A surface made largely of loops, with nonpolar side chains lying among acidic and basic ones, sets a binder a mixed chemical problem: it has to cover the greasy groups without stranding the nearby charges away from water. This was the situation on the ArnR1-like winged helix-turn-helix domain-containing protein from Methanobrevibacter, against which variants of a 64-residue helical minibinder were ranked.

Target sequence: MDKKELYGLIGFVLSSRNRVQVLKAINEDYKMPSEIGRELDMNFALVSYSLSTLKSKKLVRCLNENASKGRVYVCTPLGLEILNNILKKID

Starting binder sequence: SPAEDAEVARSFVGLFRQVQAEGGVSPERAERAEREFRAGLARVPPTPDAYLRVLRRGRRRVRQ

Folding the sequences together gives this model.
């Protein structure tokens, strides 16, 4: 991935505090939207929206898309790379 | 409902298979690990929260 694409994705995530918080809450774990919402004190609609926008950039993915309930999300390798870059810049 | 519970369980087994495949686990090892995972699911309430705990415990037991 070239630096222009990297910086574009970093900017995409940083443009929404909710996206940063959601990506960070998942990190290297497996998370359900309900868990993310509880941890961040963020309502389900905001969590779901943030996951949807992160997924659209392939920064997270749902491991069980067809599940009627209990959908679980992870950061992709790209999502972790972006998160790690963001955490370095904050320090 | 029992039908929804069964569907959720199948979804978590599929999730387990994905994790094994992404980790490069051979099909033979993955099949054995899956049998153990299914047994783990049978020992907990049929809820997504409980099933996710089984998934997380399996990850912790694998040496990192």
């Amino acid at each position: 991935m070239d630096k222009k694409e990297l910086y574009g994705l970093i900017g995409f995530v940083l443009s929404s505090r909710n996206r940063v918080q959601v990506l960070k809450a998942i990190n290297e774990d497996y998370k359900m939207p309900s868990e993310i919402g509880r941890e961040l004190d963020m309502n389900f609609a905001l969590v779901s929206y943030s996951l949807s926008t992160l997924k659209s950039k392939k920064l997270v993915r749902c491991l069980n898309e067809n599940a009627s309930k209990g959908r679980v999300y992870v950061c992709t390798p790209l999502g972790l790379e972006i998160l790690n870059n963001i955490l370095k810049k904050i320090d | 409902s029992p039908a929804e519970d069964a569907e959720v369980a199948r979804s978590f087994v599929g999730l387990f298979r994905q994790v094994q495949a992404e980790g490069g686990v051979s099909p033979e090892r993955a099949e054995r690990a899956e049998r153990e995972f299914r047994a783990g699911l049978a020992r907990v309430p049929p809820t997504p929260d409980a099933y996710l705990r089984v998934l997380r415990r399996g990850r912790r037991r694998v040496r990192q």

All structures and binding effects described here were computed, and confirming them would take experiments.

The starting binder met the target with two helices. From helix 1, V8 lay against target K69, F12 against V72, L15 against L63 and V72, and V19 against Y30, while S11 hydrogen-bonded to target N64 and E22 paired with target R61. From helix 3, P48, D49 and L52 gathered around target M32, L55 rested on target Y30, and R56 and R59 reached the target's acidic residues. Each mutant was made from, and compared with, the best design up to that point, called the baseline.

D49M, in helix 3, was predicted to be roughly neutral. The aspartate had rested against target M32, and methionine kept that contact while extending to target E35. Binder P48 also came to touch target K69. The added contacts brought no clear advantage, so the starting design remained the baseline.

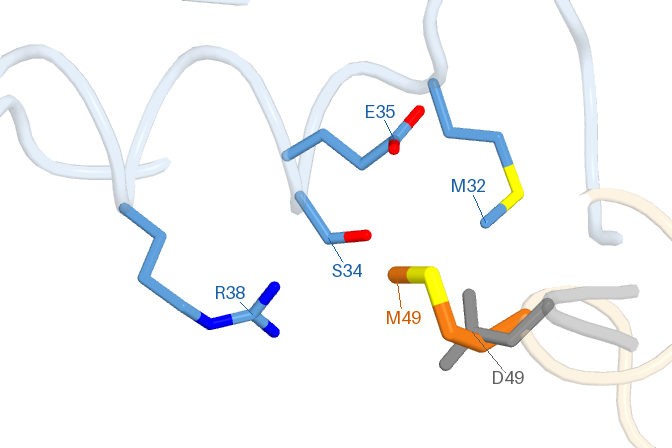
D49M beside target M32, S34, E35 and R38, with the old side chain in gray, the new one in orange and target residues in blue. The close-ups each come from a single predicted structure, whose polar contacts are dashed; the text counts only contacts that most of the models share.

L15Y, in helix 1, was disfavored by the calculation. Leucine had sat against the aliphatic side chains of target L63 and V72, whereas the tyrosine mutant could not be placed reliably on the target. A rigid ring ending in a hydroxyl may have been a poor shape for that patch. Leucine stayed.

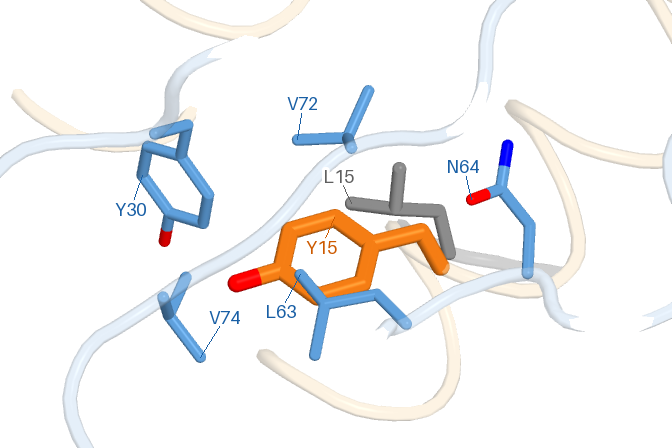
L15Y laid onto the earlier design's pose, with target Y30, L63, N64, V72 and V74.

The double mutant L15H and P48Y was expected to reduce affinity. It replaced both the leucine on target L63 and V72 and the proline on target M32 and G70, and no dependable complex emerged. Either aromatic ring could have disturbed the fit, and their effects could not be separated. Neither was kept.

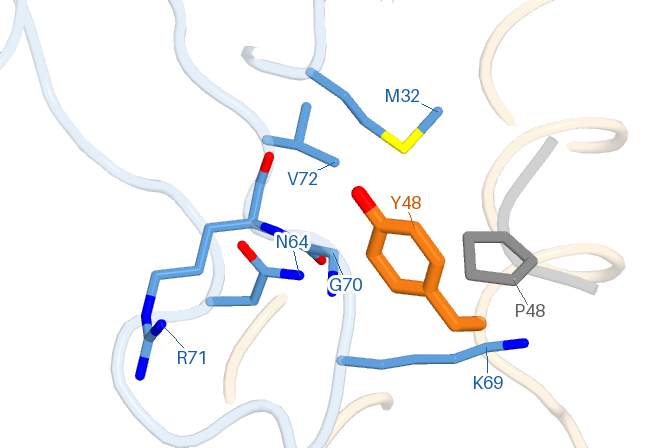
P48Y with target M32, N64, K69, G70, R71 and V72.

With V8L and A33L together, predicted affinity rose. In helix 1, L8 lay against target K69 as valine had, perhaps covering more of the hydrocarbon portion of that lysine. Position 33, in helix 2, had no persistent target contact before or after. Elsewhere, binder Q18 gained a hydrogen bond to the backbone of target L63, and binder D49 formed a salt bridge with target R38. The improvement could be assigned only to the pair, and both mutations entered the baseline.

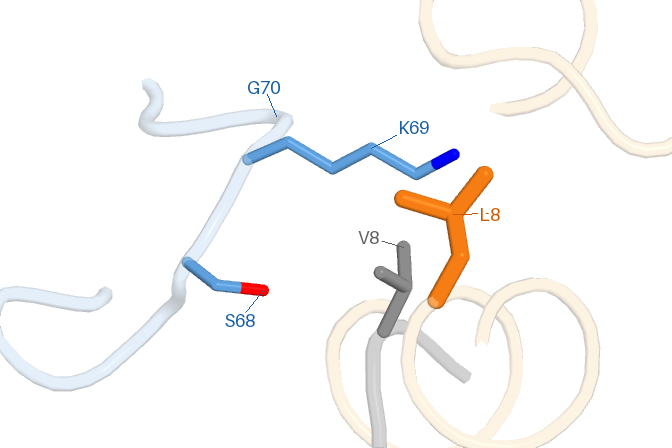
V8L next to target S68, K69 and G70.

R53E, a charge reversal in helix 3, was predicted to be beneficial. Neither the arginine nor the glutamate held a lasting contact with the target, so contacts did not explain the result. One possibility was reduced repulsion within a helix rich in arginine. E53 was carried forward alongside L8 and L33.

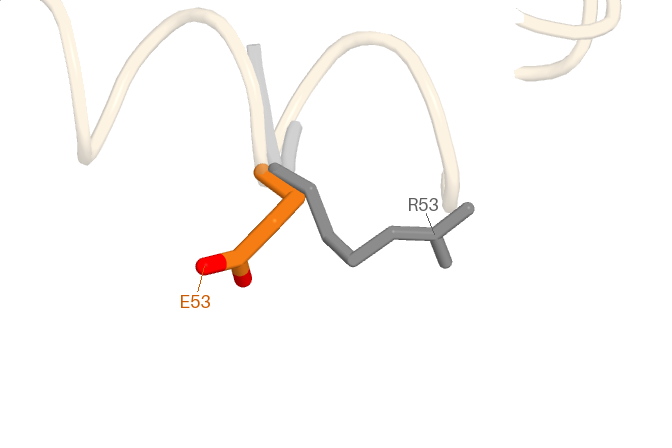
R53E, with no target residue close enough to be drawn.

Predicted affinity fell sharply with P48L. In the baseline, this proline near the start of helix 3 nestled against target M32, K69 and G70, but the leucine mutant had no trustworthy bound arrangement. Proline is compact and restrains its own backbone, which often suits the first turn of a helix. Leucine may have cost both the close fit and that restraint, and it was not adopted.

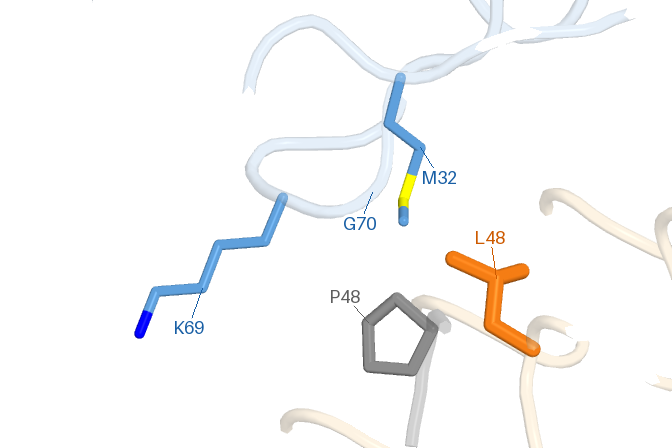
P48L with target M32, K69 and G70.

L55R was strongly disfavored by the calculation. The helix 3 leucine had lain against target Y30, and with arginine in its place the binding geometry became uncertain. A long, charged side chain was probably a poor substitute for a compact nonpolar one against this tyrosine. The baseline was unchanged.

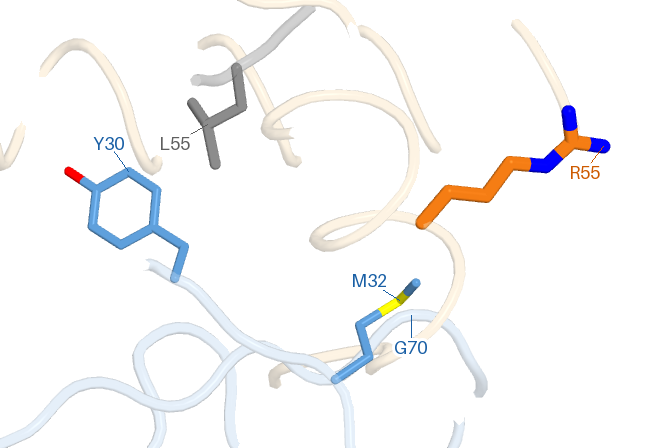
L55R laid onto the earlier design's pose, with target Y30, M32 and G70.

R59S, farther along helix 3, was expected to reduce affinity. Arginine had hydrogen-bonded to the backbone of target E28, formed a salt bridge with D29 and leaned on Y30. Serine preserved only the contact with Y30. Being short and uncharged, it apparently could not replace the polar interactions with this acidic loop, and arginine was retained.

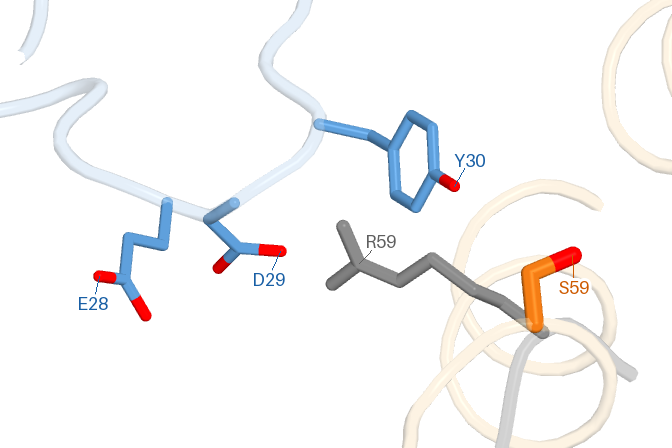
R59S beside target E28, D29 and Y30.

D49L was predicted to be strongly deleterious. Leucine exchanged the salt bridge to target R38 for contacts with target M32 and E35, and a new pairing of binder R63 with target E28 did not make up the difference. Methionine had made similar contacts at no clear cost, but it had been compared with a baseline in which D49 did not yet engage R38. The aspartate may have become more valuable once it had that partner, although leucine's branched shape could also have mattered. D49 stayed.

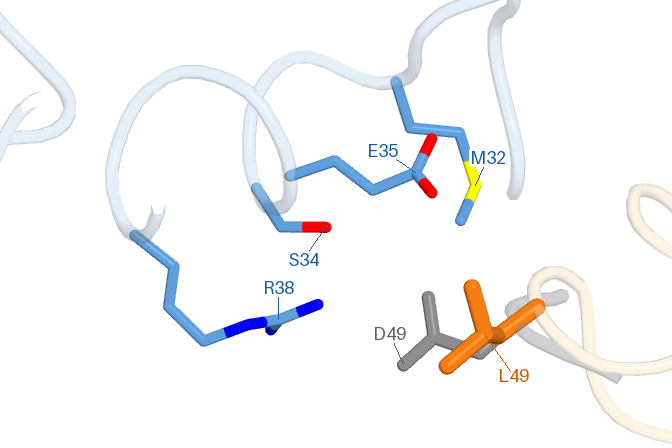
D49L with target M32, S34, E35 and R38.

For Y51S, in helix 3, predicted affinity fell steeply. The tyrosine had made no sustained contact with the target, yet the serine mutant lacked a well-defined complex, so lost target contacts offered no explanation. The large ring may have supported the binder's own fold, holding the interface helices in position. The mutation was discarded.

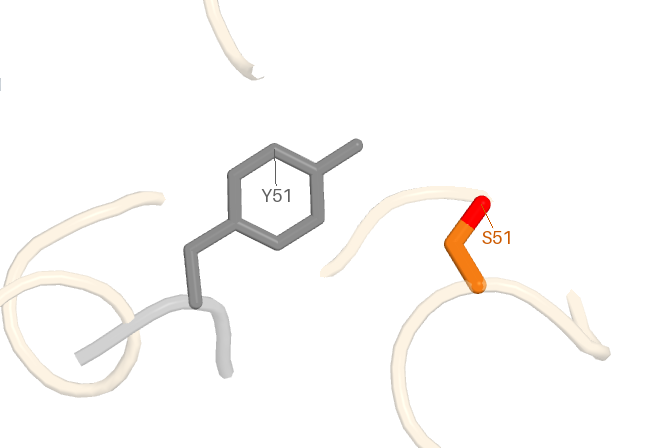
Y51S laid onto the earlier design's pose, with no target residue near enough to be drawn.

The binder mutations R56K and R61I, both in helix 3, together left predicted affinity about where it was. Lysine reproduced the salt bridges of R56 to target D29 and E35 and its hydrogen bond to the backbone of Y30, and it also lay against Y30. Binder position 61 had no regular target contact as either residue. This suggested that either long, positive side chain could serve at position 56, but with no clear gain the baseline kept both arginines.

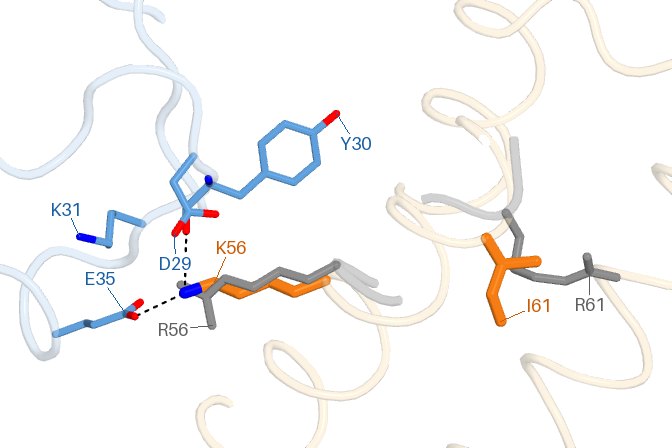
The binder mutations R56K and R61I, with target D29, Y30, K31 and E35.

Combining E22Y with R59F was expected to reduce affinity greatly. In the baseline, E22 in helix 1 had paired with target R61, while R59 had engaged target E28, D29 and Y30. With both charges replaced by aromatic rings, the binder found no convincing placement. Loss of charge complementarity was a likely cause, though the share of each mutation was unknown. Both were dropped.

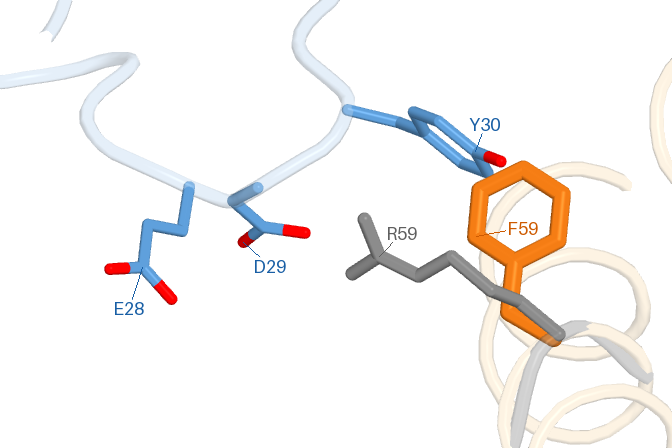
R59F laid onto the earlier design's pose, with target E28, D29 and Y30.

R59L on its own was heavily disfavored by the calculation. Leucine had no means of replacing arginine's hydrogen bond to the target E28 backbone or its salt bridge with D29, and the modelled complex was unreliable. Together with the serine mutant, this suggested that position 59 needed both reach and a positive, hydrogen-bonding tip. R59 remained in the baseline.

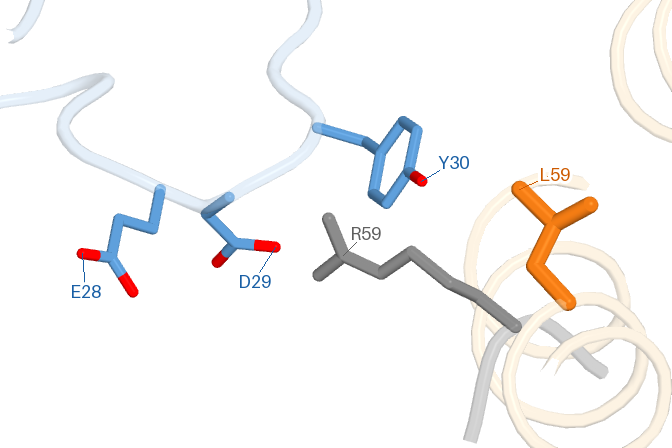
R59L near target E28, D29 and Y30.

F12L, in helix 1, was predicted to be highly deleterious. Phenylalanine had rested on target V72, whereas leucine only grazed target L63, and the binder moved on the surface. Binder E4 now touched target A67 and hydrogen-bonded to the backbone of S68, and binder E7 met target N64. In exchange, L8 left target K69, L15 lost a contact it had with target N64, and Q18 lost its bond to the target L63 backbone. The larger ring seemed to set the position of the whole helix, and it was kept.

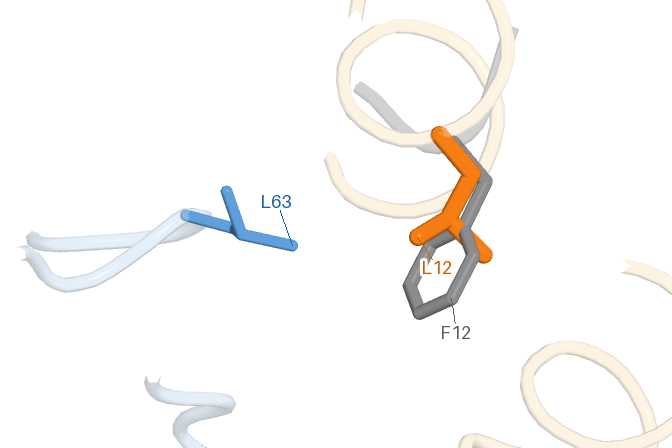
F12L with target L63, the old binder laid onto the new pose.

L15W brought a large fall in predicted affinity. The baseline leucine had fitted against target L63, N64 and V72, but no credible binding mode was obtained with tryptophan. As with tyrosine, the simplest inference was that a broad, flat ring did not fit the available space. The mutant was set aside.

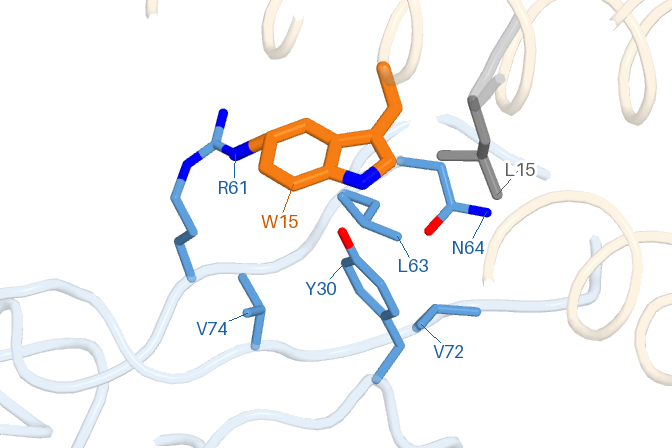
L15W among target Y30, R61, L63, N64, V72 and V74.

The calculation strongly disfavored L55F. Phenylalanine preserved the nonpolar character of the leucine that had touched target Y30, and aromatic rings can stack, yet the mutant's position on the target was poorly determined. Hydrophobicity alone was apparently not enough here, and size or shape seemed to count too. L55 was retained.

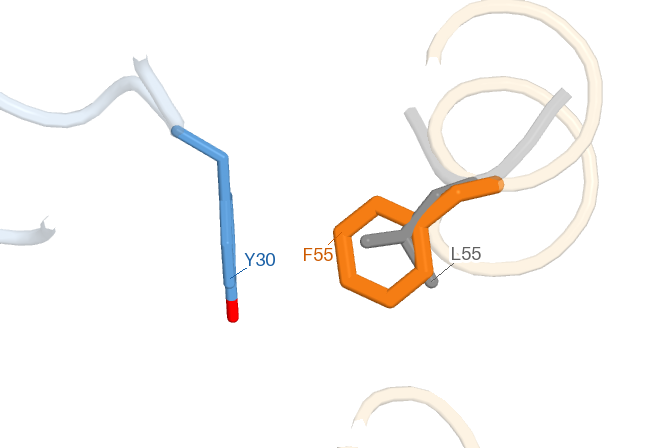
L55F beside target Y30.

L15R and E22R, made together in helix 1, were expected to reduce affinity by a wide margin. The first put a charge where leucine had met target L63, N64 and V72, and the second put a positive residue where glutamate had paired with target R61. No reliable complex resulted. Burial of a charge and repulsion between arginines were both plausible, but this mutant could not distinguish them. The baseline stood.

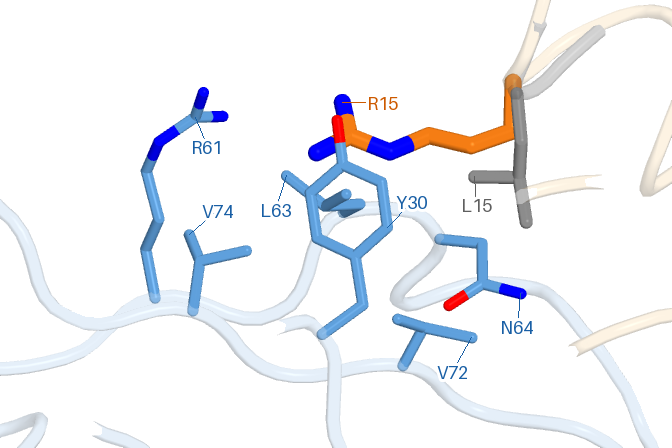
L15R laid onto the earlier design's pose, with target Y30, R61, L63, N64, V72 and V74.

L15I was expected to enhance affinity greatly. Isoleucine touched the same target residues as leucine, namely L63, N64 and V72, and binder Q18 gained a hydrogen bond to target R61. The two side chains are isomers, with isoleucine branching one carbon nearer the backbone. That shape may have seated helix 1 more closely, without the bulk or charge of the other replacements tried here. I15 joined the baseline.

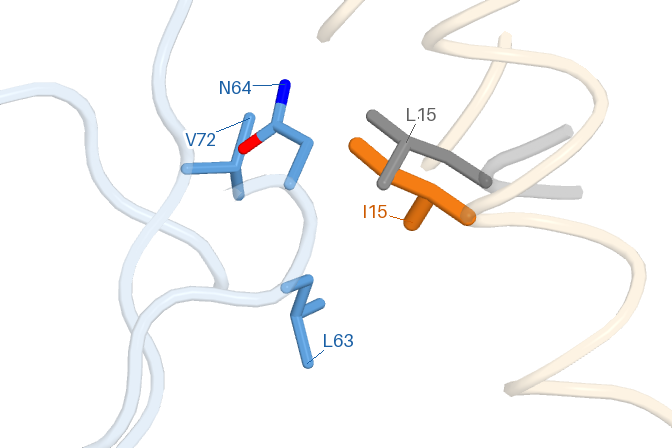
L15I with target L63, N64 and V72.

With L55W, predicted affinity fell far below that of the new baseline. Tryptophan still lay against target Y30, but over in helix 1, Q18 lost its hydrogen bonds to target R61 and the backbone of L63. The larger side chain may have propped the binder away from the surface, consistent with the results for arginine and phenylalanine, both also larger than leucine. The mutation was not kept.

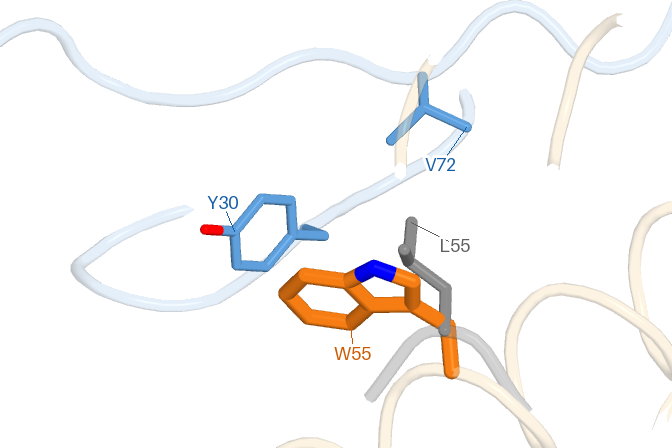
L55W with target Y30 and V72.

The best design overall carried V8L, L15I, A33L and R53E, and the calculation favored it strongly over the start, with a confidently modelled interface.

Final binder sequence: SPAEDAELARSFVGIFRQVQAEGGVSPERAERLEREFRAGLARVPPTPDAYLEVLRRGRRRVRQ

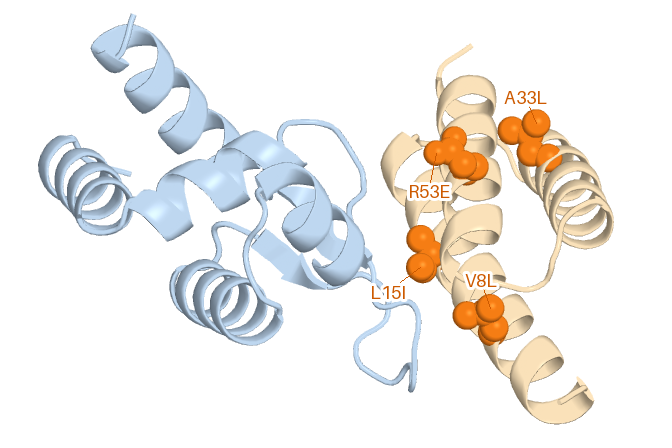
The whole final complex, with the target in pale blue, the binder in pale orange and the side chains changed by V8L, L15I, A33L and R53E as orange spheres.

Taken together, the predictions favored a nonpolar center with closely specified shapes. On helix 1, that meant phenylalanine at position 12 against target V72 and isoleucine at 15 against target L63, N64 and V72. On helix 3, it meant proline at 48 against target M32, K69 and G70, and leucine at 55 against target Y30. Binder V19 and L52 completed this surface but were never varied. Leucine at 8, on target K69, was favored in combination with leucine at 33.

Around that center, the predictions favored complementary polar groups: aspartate at 49 facing target R38, arginine or lysine at 56 facing target D29 and E35, and arginine at 59. In the final model, R59 held the target E28 backbone and Y30, though its earlier salt bridge to D29 was absent. Binder S11 hydrogen-bonded to target N64, Q18 to target R61 and the L63 backbone, and E22 paired with target R61, but none of these was tested alone. Away from direct contact, tyrosine at 51 and glutamate at 53 were preferred.

The changes to avoid, by these predictions, were aromatic rings and probably charge at 15, side chains larger than leucine at 55, a smaller residue in place of F12 or Y51, a bulky replacement for P48, and loss of the charge at 59, or at 49 once it was paired with target R38. The modelled site favored nonpolar side chains of matching size and branching, bordered by charges that met their opposites on the target.